The target is the DNA mimic protein DMP12 from Pseudomonadota.

Target sequence: MNEHNLLIFCLKDNVSISEYTEMIDWAYKNIQSETVVEITENQIIEYQNRGLWRLVSEITDNWLFGPSEGDWLIDKESILAVKEKLQNSDFSTEPLVKNIIHVLEYAIKNEKTVIFHF

Starting minibinder sequence: ETAQARLARALGISKEAIRERFGEKKFGDRTIAEIIRIAESLPPEARQIILDILEKNIRLAEVARAEGIKNPAFDETAEELAEARRIVRELRQ

Predicted starting complex, target first:
Amino acid sequence: MNEHNLLIFCLKDNVSISEYTEMIDWAYKNIQSETVVEITENQIIEYQNRGLWRLVSEITDNWLFGPSEGDWLIDKESILAVKEKLQNSDFSTEPLVKNIIHVLEYAIKNEKTVIFHF
Amino acid sequence: ETAQARLARALGISKEAIRERFGEKKFGDRTIAEIIRIAESLPPEARQIILDILEKNIRLAEVARAEGIKNPAFDETAEELAEARRIVRELRQ
């Protein structure tokens, strides 16, 4: 069963996992964590239509990034740039985007990788 | 490993060369028809990577139509989506 394979997340500070598949498993087991944002297929489509994922893709160096394939934001500079794009956008007050910004802020503070798992 | 890393390896180029090979327009901004043309031009291993992602795009378009969601990026008709699925099946063979 695929219970929403659509996540934006980072690991909590005290979690030591380095393998990608295990990180995904952790996120699904910890869906209530402040560092895990679950996104429905309808939300992915809506925000693609409104240009949200394009704002993120302007920062990533991943040609394949989009609603059907996510990306990793590894370095602090990339994570910060995405956060600033979202904060300055028309999306900044929407609950989903506020949750995404919170994950980015957490990752900056705690030096975590942010994973877009679409 | 990201799909971009796998695609680069399948093509024998660096990840940084992907944009030079495919241009500045990112995959997520392309139509299903454009992606099909890209897949047709690729050797088999690289083609399968693109087709896997294309099927996800087709599914999202099908969901959008079923839910009544307007999506300019995926506004294909039911007939166009069915044809895209037939073409994908052909290209995988």
């Amino acid at each position: 069963m695929n219970e929403h394979n659509l996540l934006i997340f980072c690991l909590k500070d005290n979690v030591s996992i380095s393998e990608y598949t295990e990180m995904i498993d952790w996120a699904y087991k910890n869906i209530q964590s402040e560092t895990v944002v679950e996104i429905t297929e309808n939300q992915i489509i809506e925000y693609q239509n409104r240009g949200l994922w394009r704002l993120v893709s302007e920062i990533t160096d991943n040609w394949l990034f989009g609603p059907s394939e996510g990306d990793w934001l590894i370095d602090k500079e990339s994570i910060l740039a995405v956060k600033e794009k979202l904060q300055n956008s028309d999306f900044s007050t929407e609950p989903l985007v506020k949750n995404i910004i919170h994950v980015l802020e957490y990752a900056i503070k705690n030096e975590k990788t942010v994973i877009f798992h679409f | 490993e990201t799909a971009q890393a796998r695609l680069a390896r399948a093509l024998g180029i660096s990840k940084e060369a992907i944009r030079e090979r495919f241009g500045e327009k990112k995959f997520g901004d392309r139509t299903i028809a454009e992606i099909i043309r890209i897949a047709e031009s690729l050797p088999p291993e690289a083609r399968q990577i693109i087709l896997d992602i294309l099927e996800k795009n087709i599914r999202l378009a099908e969901v959008a139509r079923a839910e009544g969601i307007k999506n300019p990026a995926f506004d294909e008709t039911a007939e166009e989506l069915a044809e895209a699925r037939r073409i994908v099946r052909e290209l995988r063979q």

All structures and effects on binding described here are computed rather than measured.

## Candidate 1

The first edit is p.Asn57Arg, in helix 4 of the binder, where Asn57 hydrogen bonds to target Ser68 through both backbone and side chain. The change is predicted to strengthen binding, and this candidate becomes the parent sequence. Arg57 keeps only the backbone bond, while binder Val63 gains contact with target Glu41. Arginine's greater preference for helices may explain the benefit.

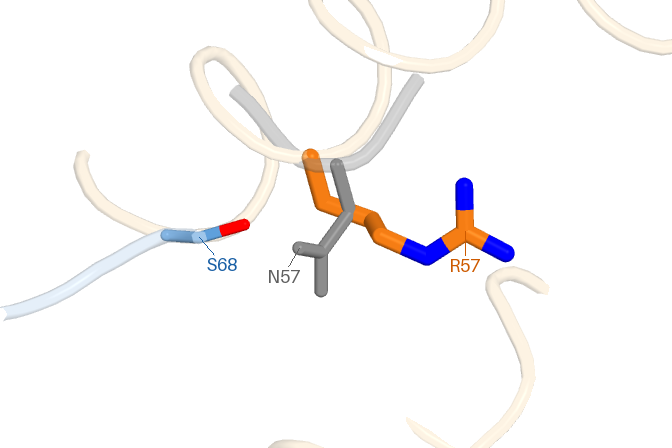
The p.Asn57Arg edit beside target Ser68, with the old side chain gray, the new one orange and the target blue. Only one of the repeated predictions is pictured each time, with dashes for its possible hydrogen bonds; a bond that most other predictions lack is treated as absent in the text.

## Candidate 2

Helix 4 receives p.Arg57Leu and p.Glu67Trp. Arg57 bonds to target Ser68 through its backbone, and Glu67 only grazes target Asn42. The pair is expected to reduce affinity sharply and is discarded. No reliable binding arrangement emerges, so the contacts cannot show which edit is responsible.

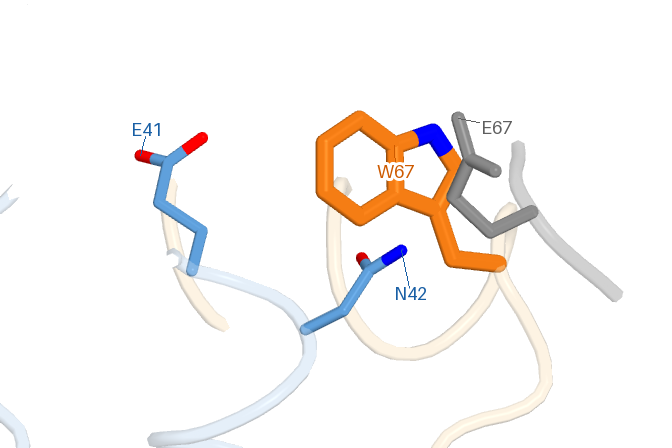
The p.Glu67Trp edit overlaid on the parent's pose, near target Glu41 and Asn42.

## Candidate 3

The edit p.Lys26Asp reverses the charge of a loop lysine that bonds to the backbone of target Ser57 and rests against target Trp63. Predicted binding is essentially unchanged, and the parent sequence stays. Asp26 bonds to the Ser57 side chain and leaves Trp63, which binder Arg19 now touches, possibly in compensation.

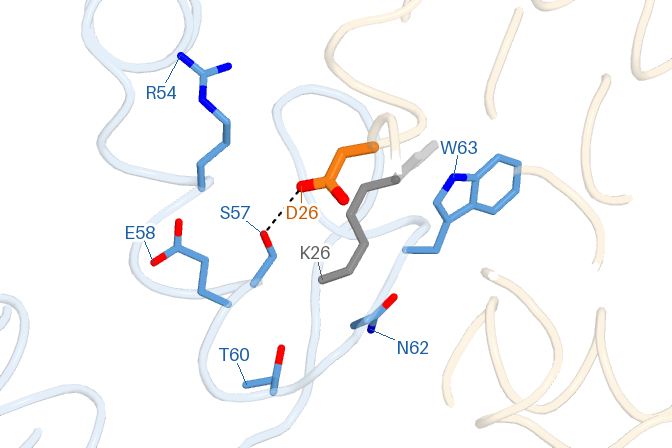
The p.Lys26Asp edit near target Arg54, Ser57 and Trp63.

## Candidate 4

In the same loop, p.Phe27Met replaces a residue that lies against target Trp63 and Leu64 and shares a backbone hydrogen bond with Trp63. The candidate performs about as well as the parent sequence in silico and is not adopted. Met27 preserves all these contacts, suggesting that a flexible hydrophobic chain can stand in for the ring.

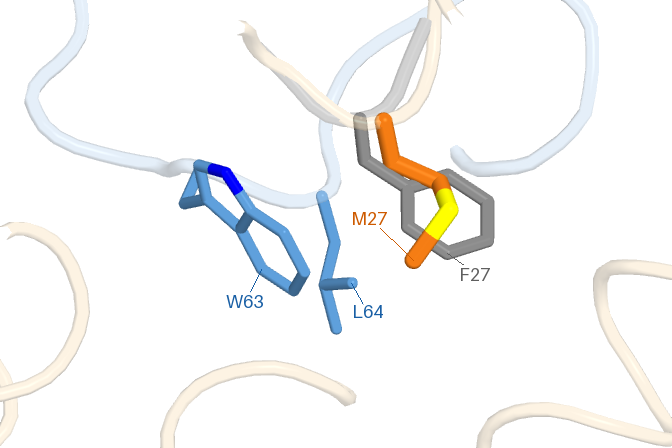
The p.Phe27Met edit beside target Trp63 and Leu64.

## Candidate 5

This candidate combines p.Lys26Asp and p.Phe27Met, whose original residues together contact target Ser57, Trp63 and Leu64. It is a poorer predicted binder and is dropped. Local contacts resemble those of the single edits, but binder Ile53 separates from target Ser68 and Glu69, and binder Arg57 loses its bond to Ser68. Two individually tolerated loop changes may together shift how helix 4 sits.

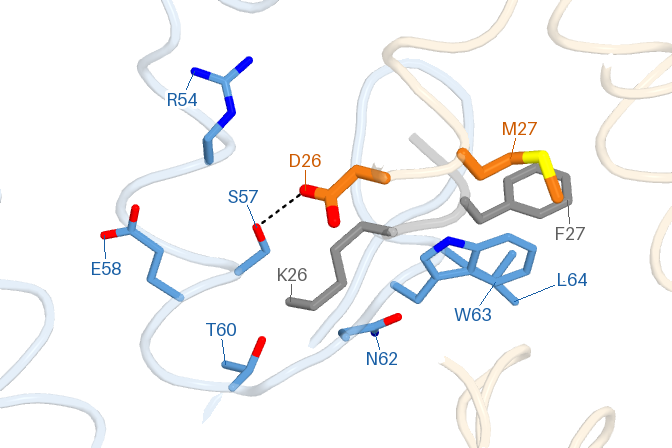
The p.Lys26Asp and p.Phe27Met edits near target Ser57, Trp63 and Leu64.

## Candidate 6

Here p.Phe27Met accompanies p.Asp29Glu. Phe27 contacts target Trp63 and Leu64, and its loop neighbor Asp29 forms a salt bridge with target Arg54. The candidate outperforms the parent sequence in silico, and both edits are carried forward. Those contacts persist, while binder Leu60 and Ile69 gain contact with target Ile44 and Ile45, respectively. Since Met27 alone is neutral, the longer reach of Glu29 probably contributes, either independently or together with Met27.

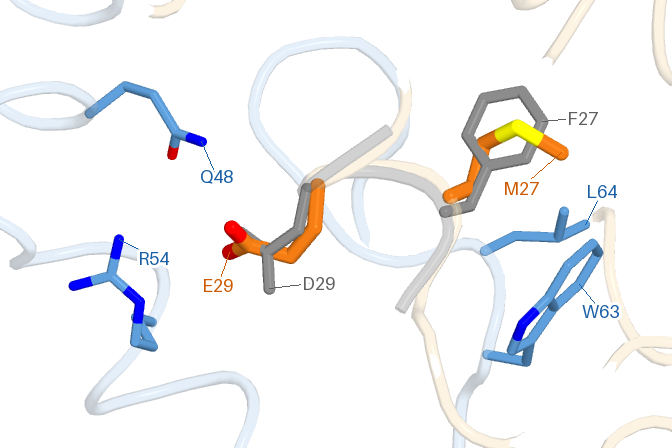
The p.Phe27Met and p.Asp29Glu edits near target Arg54, Trp63 and Leu64.

## Candidate 7

The edits are p.Gln4Met in helix 1 and p.Gly23Phe in a loop. Gln4 bonds to the backbones of target Asp61 and Trp63 and touches Asn62, while Gly23 brushes Trp63. Together they are predicted to weaken binding greatly, and neither is kept. The binder cannot be placed with confidence. Lost glutamine hydrogen bonds or lost glycine flexibility could each be the cause.

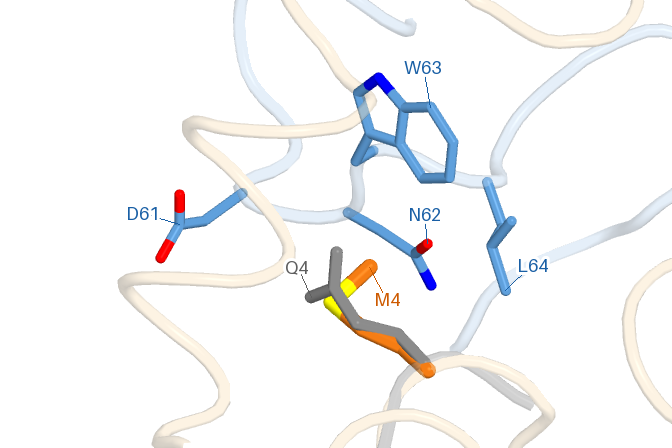
The p.Gln4Met edit superimposed on the parent's pose, near target Asp61, Asn62 and Trp63.

## Candidate 8

In helix 3, p.Ile38Lys changes an isoleucine that sits against target Trp63. The edit is expected to hurt binding and is set aside. Lys38 makes no lasting target contact, and binder Leu7 also loses Trp63, although the backbone of binder Gly23 gains a bond to it. A charge probably disturbs the hydrophobic pocket around the tryptophan.

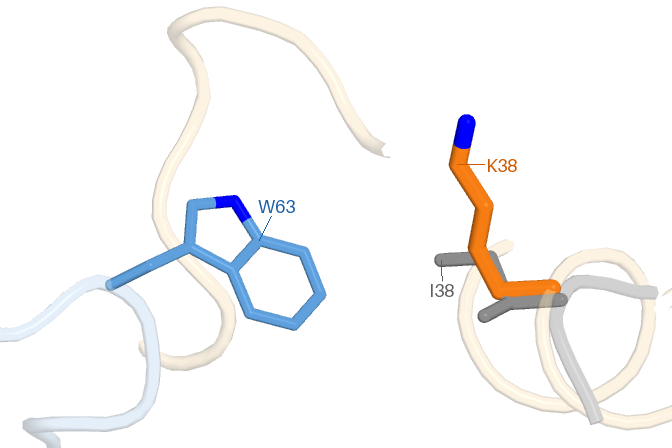
The p.Ile38Lys edit beside target Trp63.

## Candidate 9

The edit p.Ile69Val shortens a loop residue that touches target Ile45. This candidate is a better predicted binder and becomes the parent sequence. Val69 has no consistent contact with the target, and nothing is gained elsewhere, so the contacts do not explain the improvement.

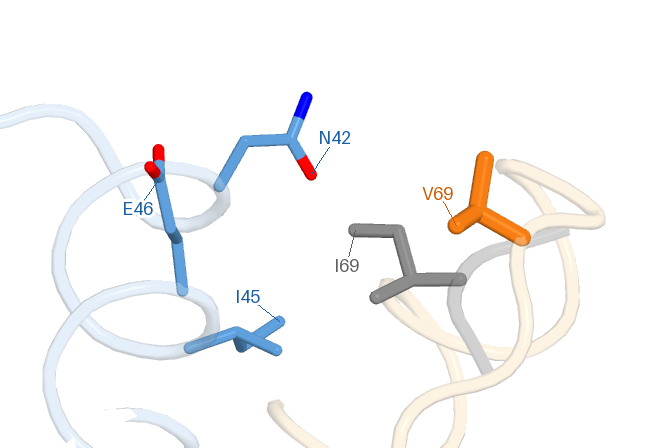
The p.Ile69Val edit near target Asn42, Ile45 and Glu46.

## Candidate 10

This candidate pairs p.Ile18Leu in helix 2 with p.Ala73Val in the loop after helix 4. Ile18 contacts target Trp63, while Ala73 touches target Asn49 and makes a backbone hydrogen bond to it. The pair underperforms badly in silico and is rejected. Neither new residue holds a target contact, and binder Leu7 loses target Leu64 while binder Lys26 loses target Ser57 and Trp63. Two separate patches appear to loosen at once.

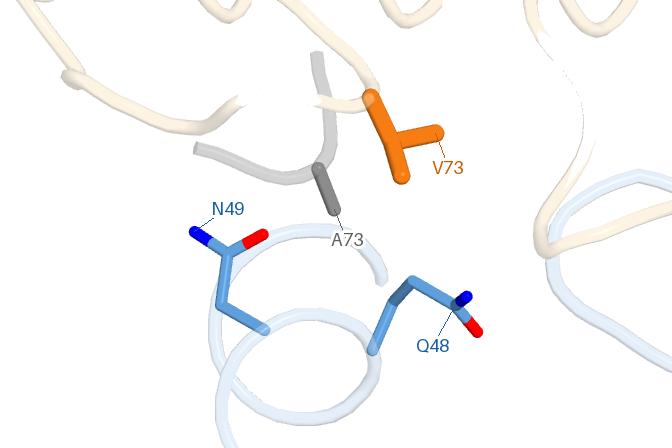
The p.Ala73Val edit near target Gln48 and Asn49.

## Candidate 11

The edit p.Lys26Asp returns in a parent sequence that now carries Met27, Glu29 and Val69, with Lys26 contacting target Ser57 and Trp63. It is expected to reduce affinity and is not retained. Asp26 contacts both residues and adds a salt bridge to target Arg54, but binder Arg19 now lies near that same positive charge. Binder Arg57 also loses its bond to target Ser68, as in candidate 5, and these costs may outweigh the new bridge.

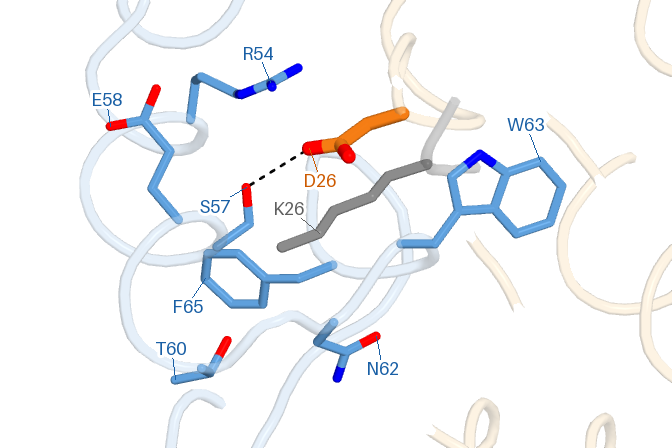
The p.Lys26Asp edit among target Arg54, Ser57, Trp63 and Phe65.

## Candidate 12

Two loops change through p.Lys26Val and p.Phe74Met. Lys26 contacts target Ser57 and Trp63, and Phe74 nestles against target Ile45, Gln48 and Pro67. The result is a far poorer predicted binder, so the parent sequence stands. No dependable model of the complex forms. Losing the lysine's hydrogen bond or the ring's broad surface could matter, but the effects cannot be separated.

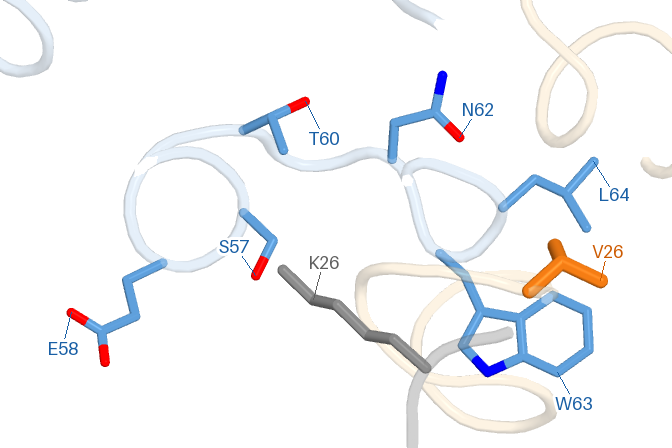
The p.Lys26Val edit overlaid on the parent's pose, near target Ser57 and Trp63.

## Candidate 13

Now p.Ala73Val appears alone, at the alanine that touches and hydrogen bonds to target Asn49. It is predicted to weaken binding, though less than the pair in candidate 10, and is dropped. Val73 only skims target Gln48 and Asn49, and the backbone bond is gone. The branched side chain likely keeps the loop from approaching closely.

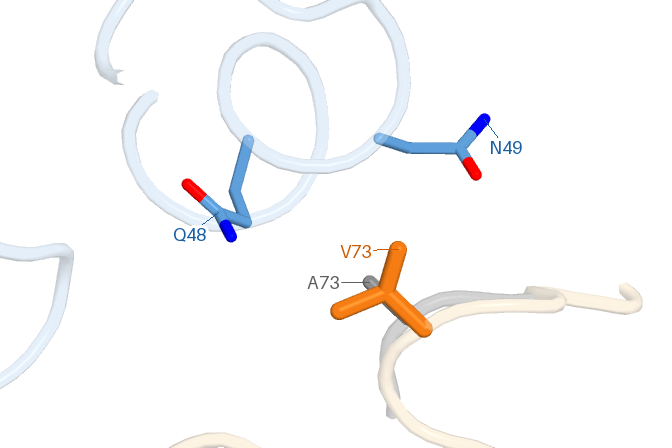
The p.Ala73Val edit beside target Gln48 and Asn49.

## Candidate 14

The edit p.Glu29Tyr puts a neutral aromatic residue in place of the salt bridge partner of target Arg54. It is expected to hurt binding severely and is discarded. The binder's position becomes uncertain, leaving no new contacts to read. Both aspartate and glutamate form the bridge, so the missing negative charge is a plausible cause.

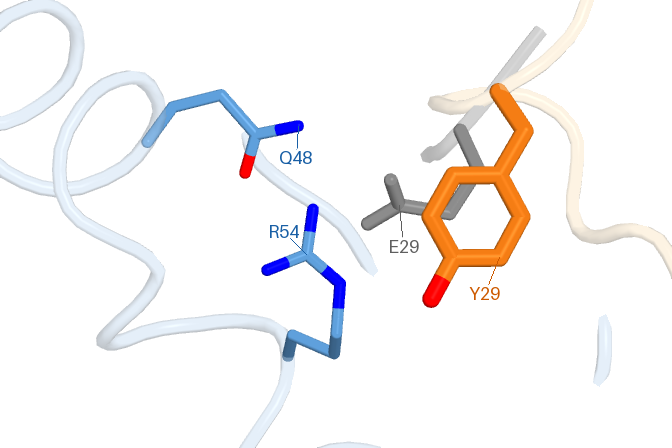
The p.Glu29Tyr edit superimposed on the parent's pose, near target Gln48 and Arg54.

## Candidate 15

On its own, p.Ile18Leu moves the branch point of a side chain lying against target Trp63. Predicted affinity hardly changes, and the parent sequence is retained. Leu18 still meets Trp63, so either hydrophobic shape seems acceptable. The large loss in candidate 10 may therefore reflect Leu18 becoming costly when Val73 is also present.

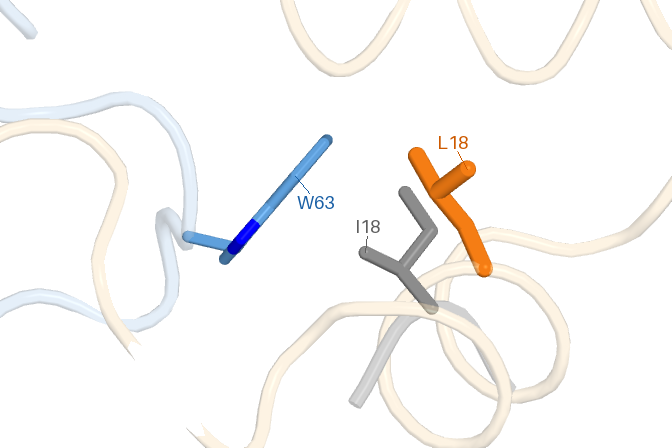
The p.Ile18Leu edit beside target Trp63.

## Candidate 16

The edit p.Arg57Lys conserves the charge of the helix 4 residue whose backbone bonds to target Ser68. The candidate underperforms by a wide margin in silico and is rejected. Lys57 scarcely reaches Ser68, and binder Leu60 and Phe74 lose target Ile44 and Ile45, respectively. Lysine also suits helices, so neither charge nor helix preference alone explains arginine's advantage. Its guanidinium group may matter, although the contacts do not show how.

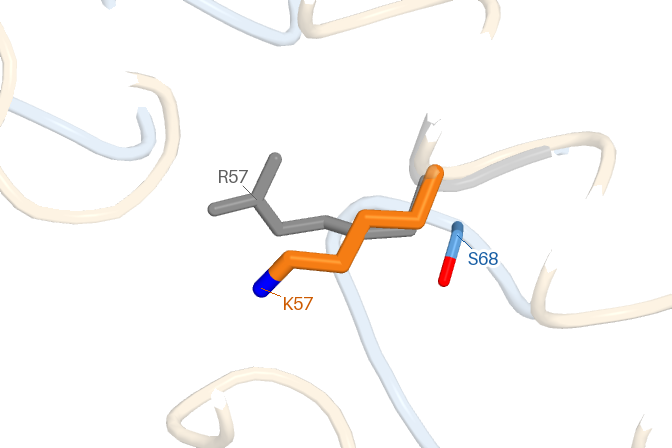
The p.Arg57Lys edit beside target Ser68.

## Candidate 17

With p.Lys26Gln, a neutral amide replaces the lysine contacting target Ser57 and Trp63. The edit is expected to leave binding much the same and is not carried forward. Gln26 stays against Trp63 and trades the Ser57 bond for bonds to the backbones of target Asn62, Trp63 and Phe65. A long polar side chain apparently suffices without a positive charge.

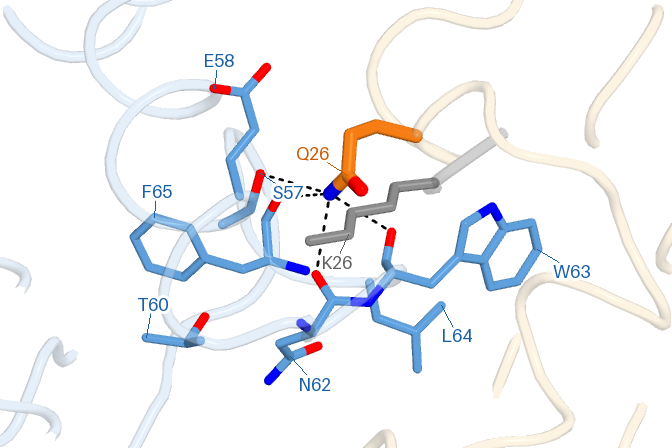
The p.Lys26Gln edit near target Ser57, Asn62, Trp63 and Phe65.

## Candidate 18

The edit p.Pro72His replaces a loop proline in marginal contact with target Asn49. The candidate roughly matches the parent sequence in silico and is not adopted. His72 gains a backbone hydrogen bond to Asn49, a benefit perhaps offset by the loss of proline's rigidity.

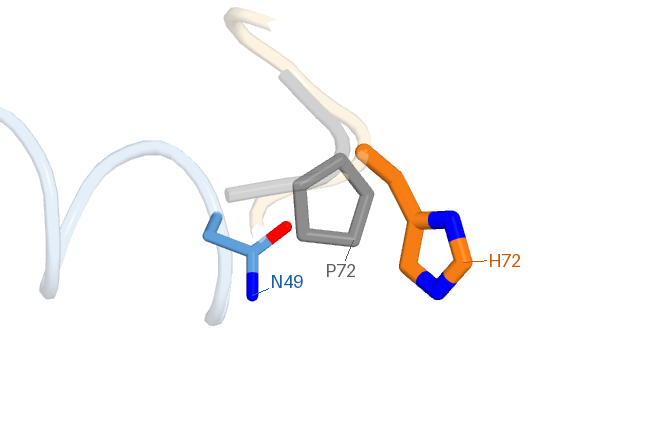
The p.Pro72His edit beside target Asn49.

## Candidate 19

In helix 4, p.Ala64Ile enlarges a residue that rests on target Ile45. It is predicted to weaken binding greatly and is not kept. Ile64 still touches Ile45, but binder Val63 no longer does, and binder Lys26 and Lys56 lose their bonds to the backbones of target Ser57 and Phe118. The extra bulk probably wedges a close-fitting surface apart.

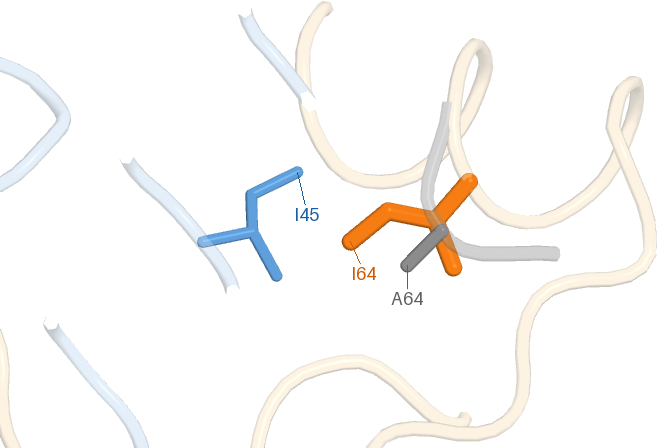
The p.Ala64Ile edit beside target Ile45.

## The resulting design

The best design is candidate 9, which carries p.Phe27Met, p.Asp29Glu, p.Asn57Arg and p.Ile69Val. It is a far better predicted binder than the starting sequence, and its interface is modelled with confidence.

Final sequence: ETAQARLARALGISKEAIRERFGEKKMGERTIAEIIRIAESLPPEARQIILDILEKRIRLAEVARAEGVKNPAFDETAEELAEARRIVRELRQ

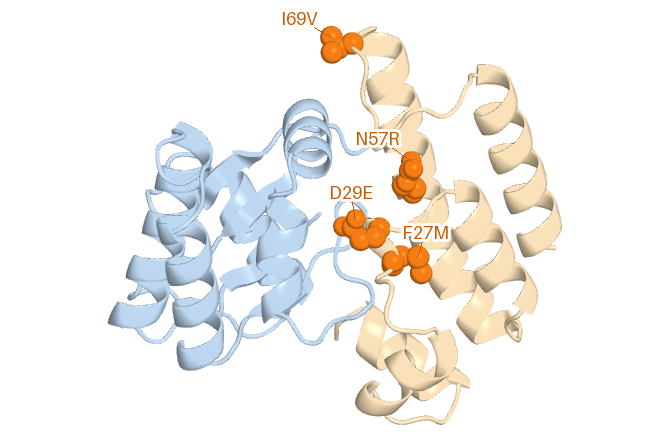
The final complex, with the target pale blue, the binder pale orange and side chains that differ from the start as orange spheres.

## What DMP12 wants from a binder

The predictions favor a hydrophobic pocket around target Trp63 and Leu64, built from binder Leu7, Ile18, Phe22, Met27 and Ile38. Leucine at position 18 is tolerated as a single edit, and position 27 accepts phenylalanine or methionine, but lysine at 38 is disfavored. Around the pocket, binder Gln4 bonds to the target backbone, Arg19 pairs with target Asp61, and an acidic residue at 29 pairs with target Arg54. Binder position 26 suits lysine or glutamine, whereas aspartate is expected to hurt alongside Met27.

A second patch centers on target Ile45 and Pro67, covered by binder Leu60, Val63, Ala64 and Phe74 and flanked by salt bridges from binder Lys56 and Arg59 to target Glu69 and Glu41. Here the predictions favor arginine at binder position 57, valine over isoleucine at 69, and small alanines at 64 and 73. They argue against branched bulk at those alanines, lysine at 57, and trading the acid at 29 for tyrosine. Binder Gln4 and Phe74 also seem worth preserving, although the evidence for each comes only from paired edits.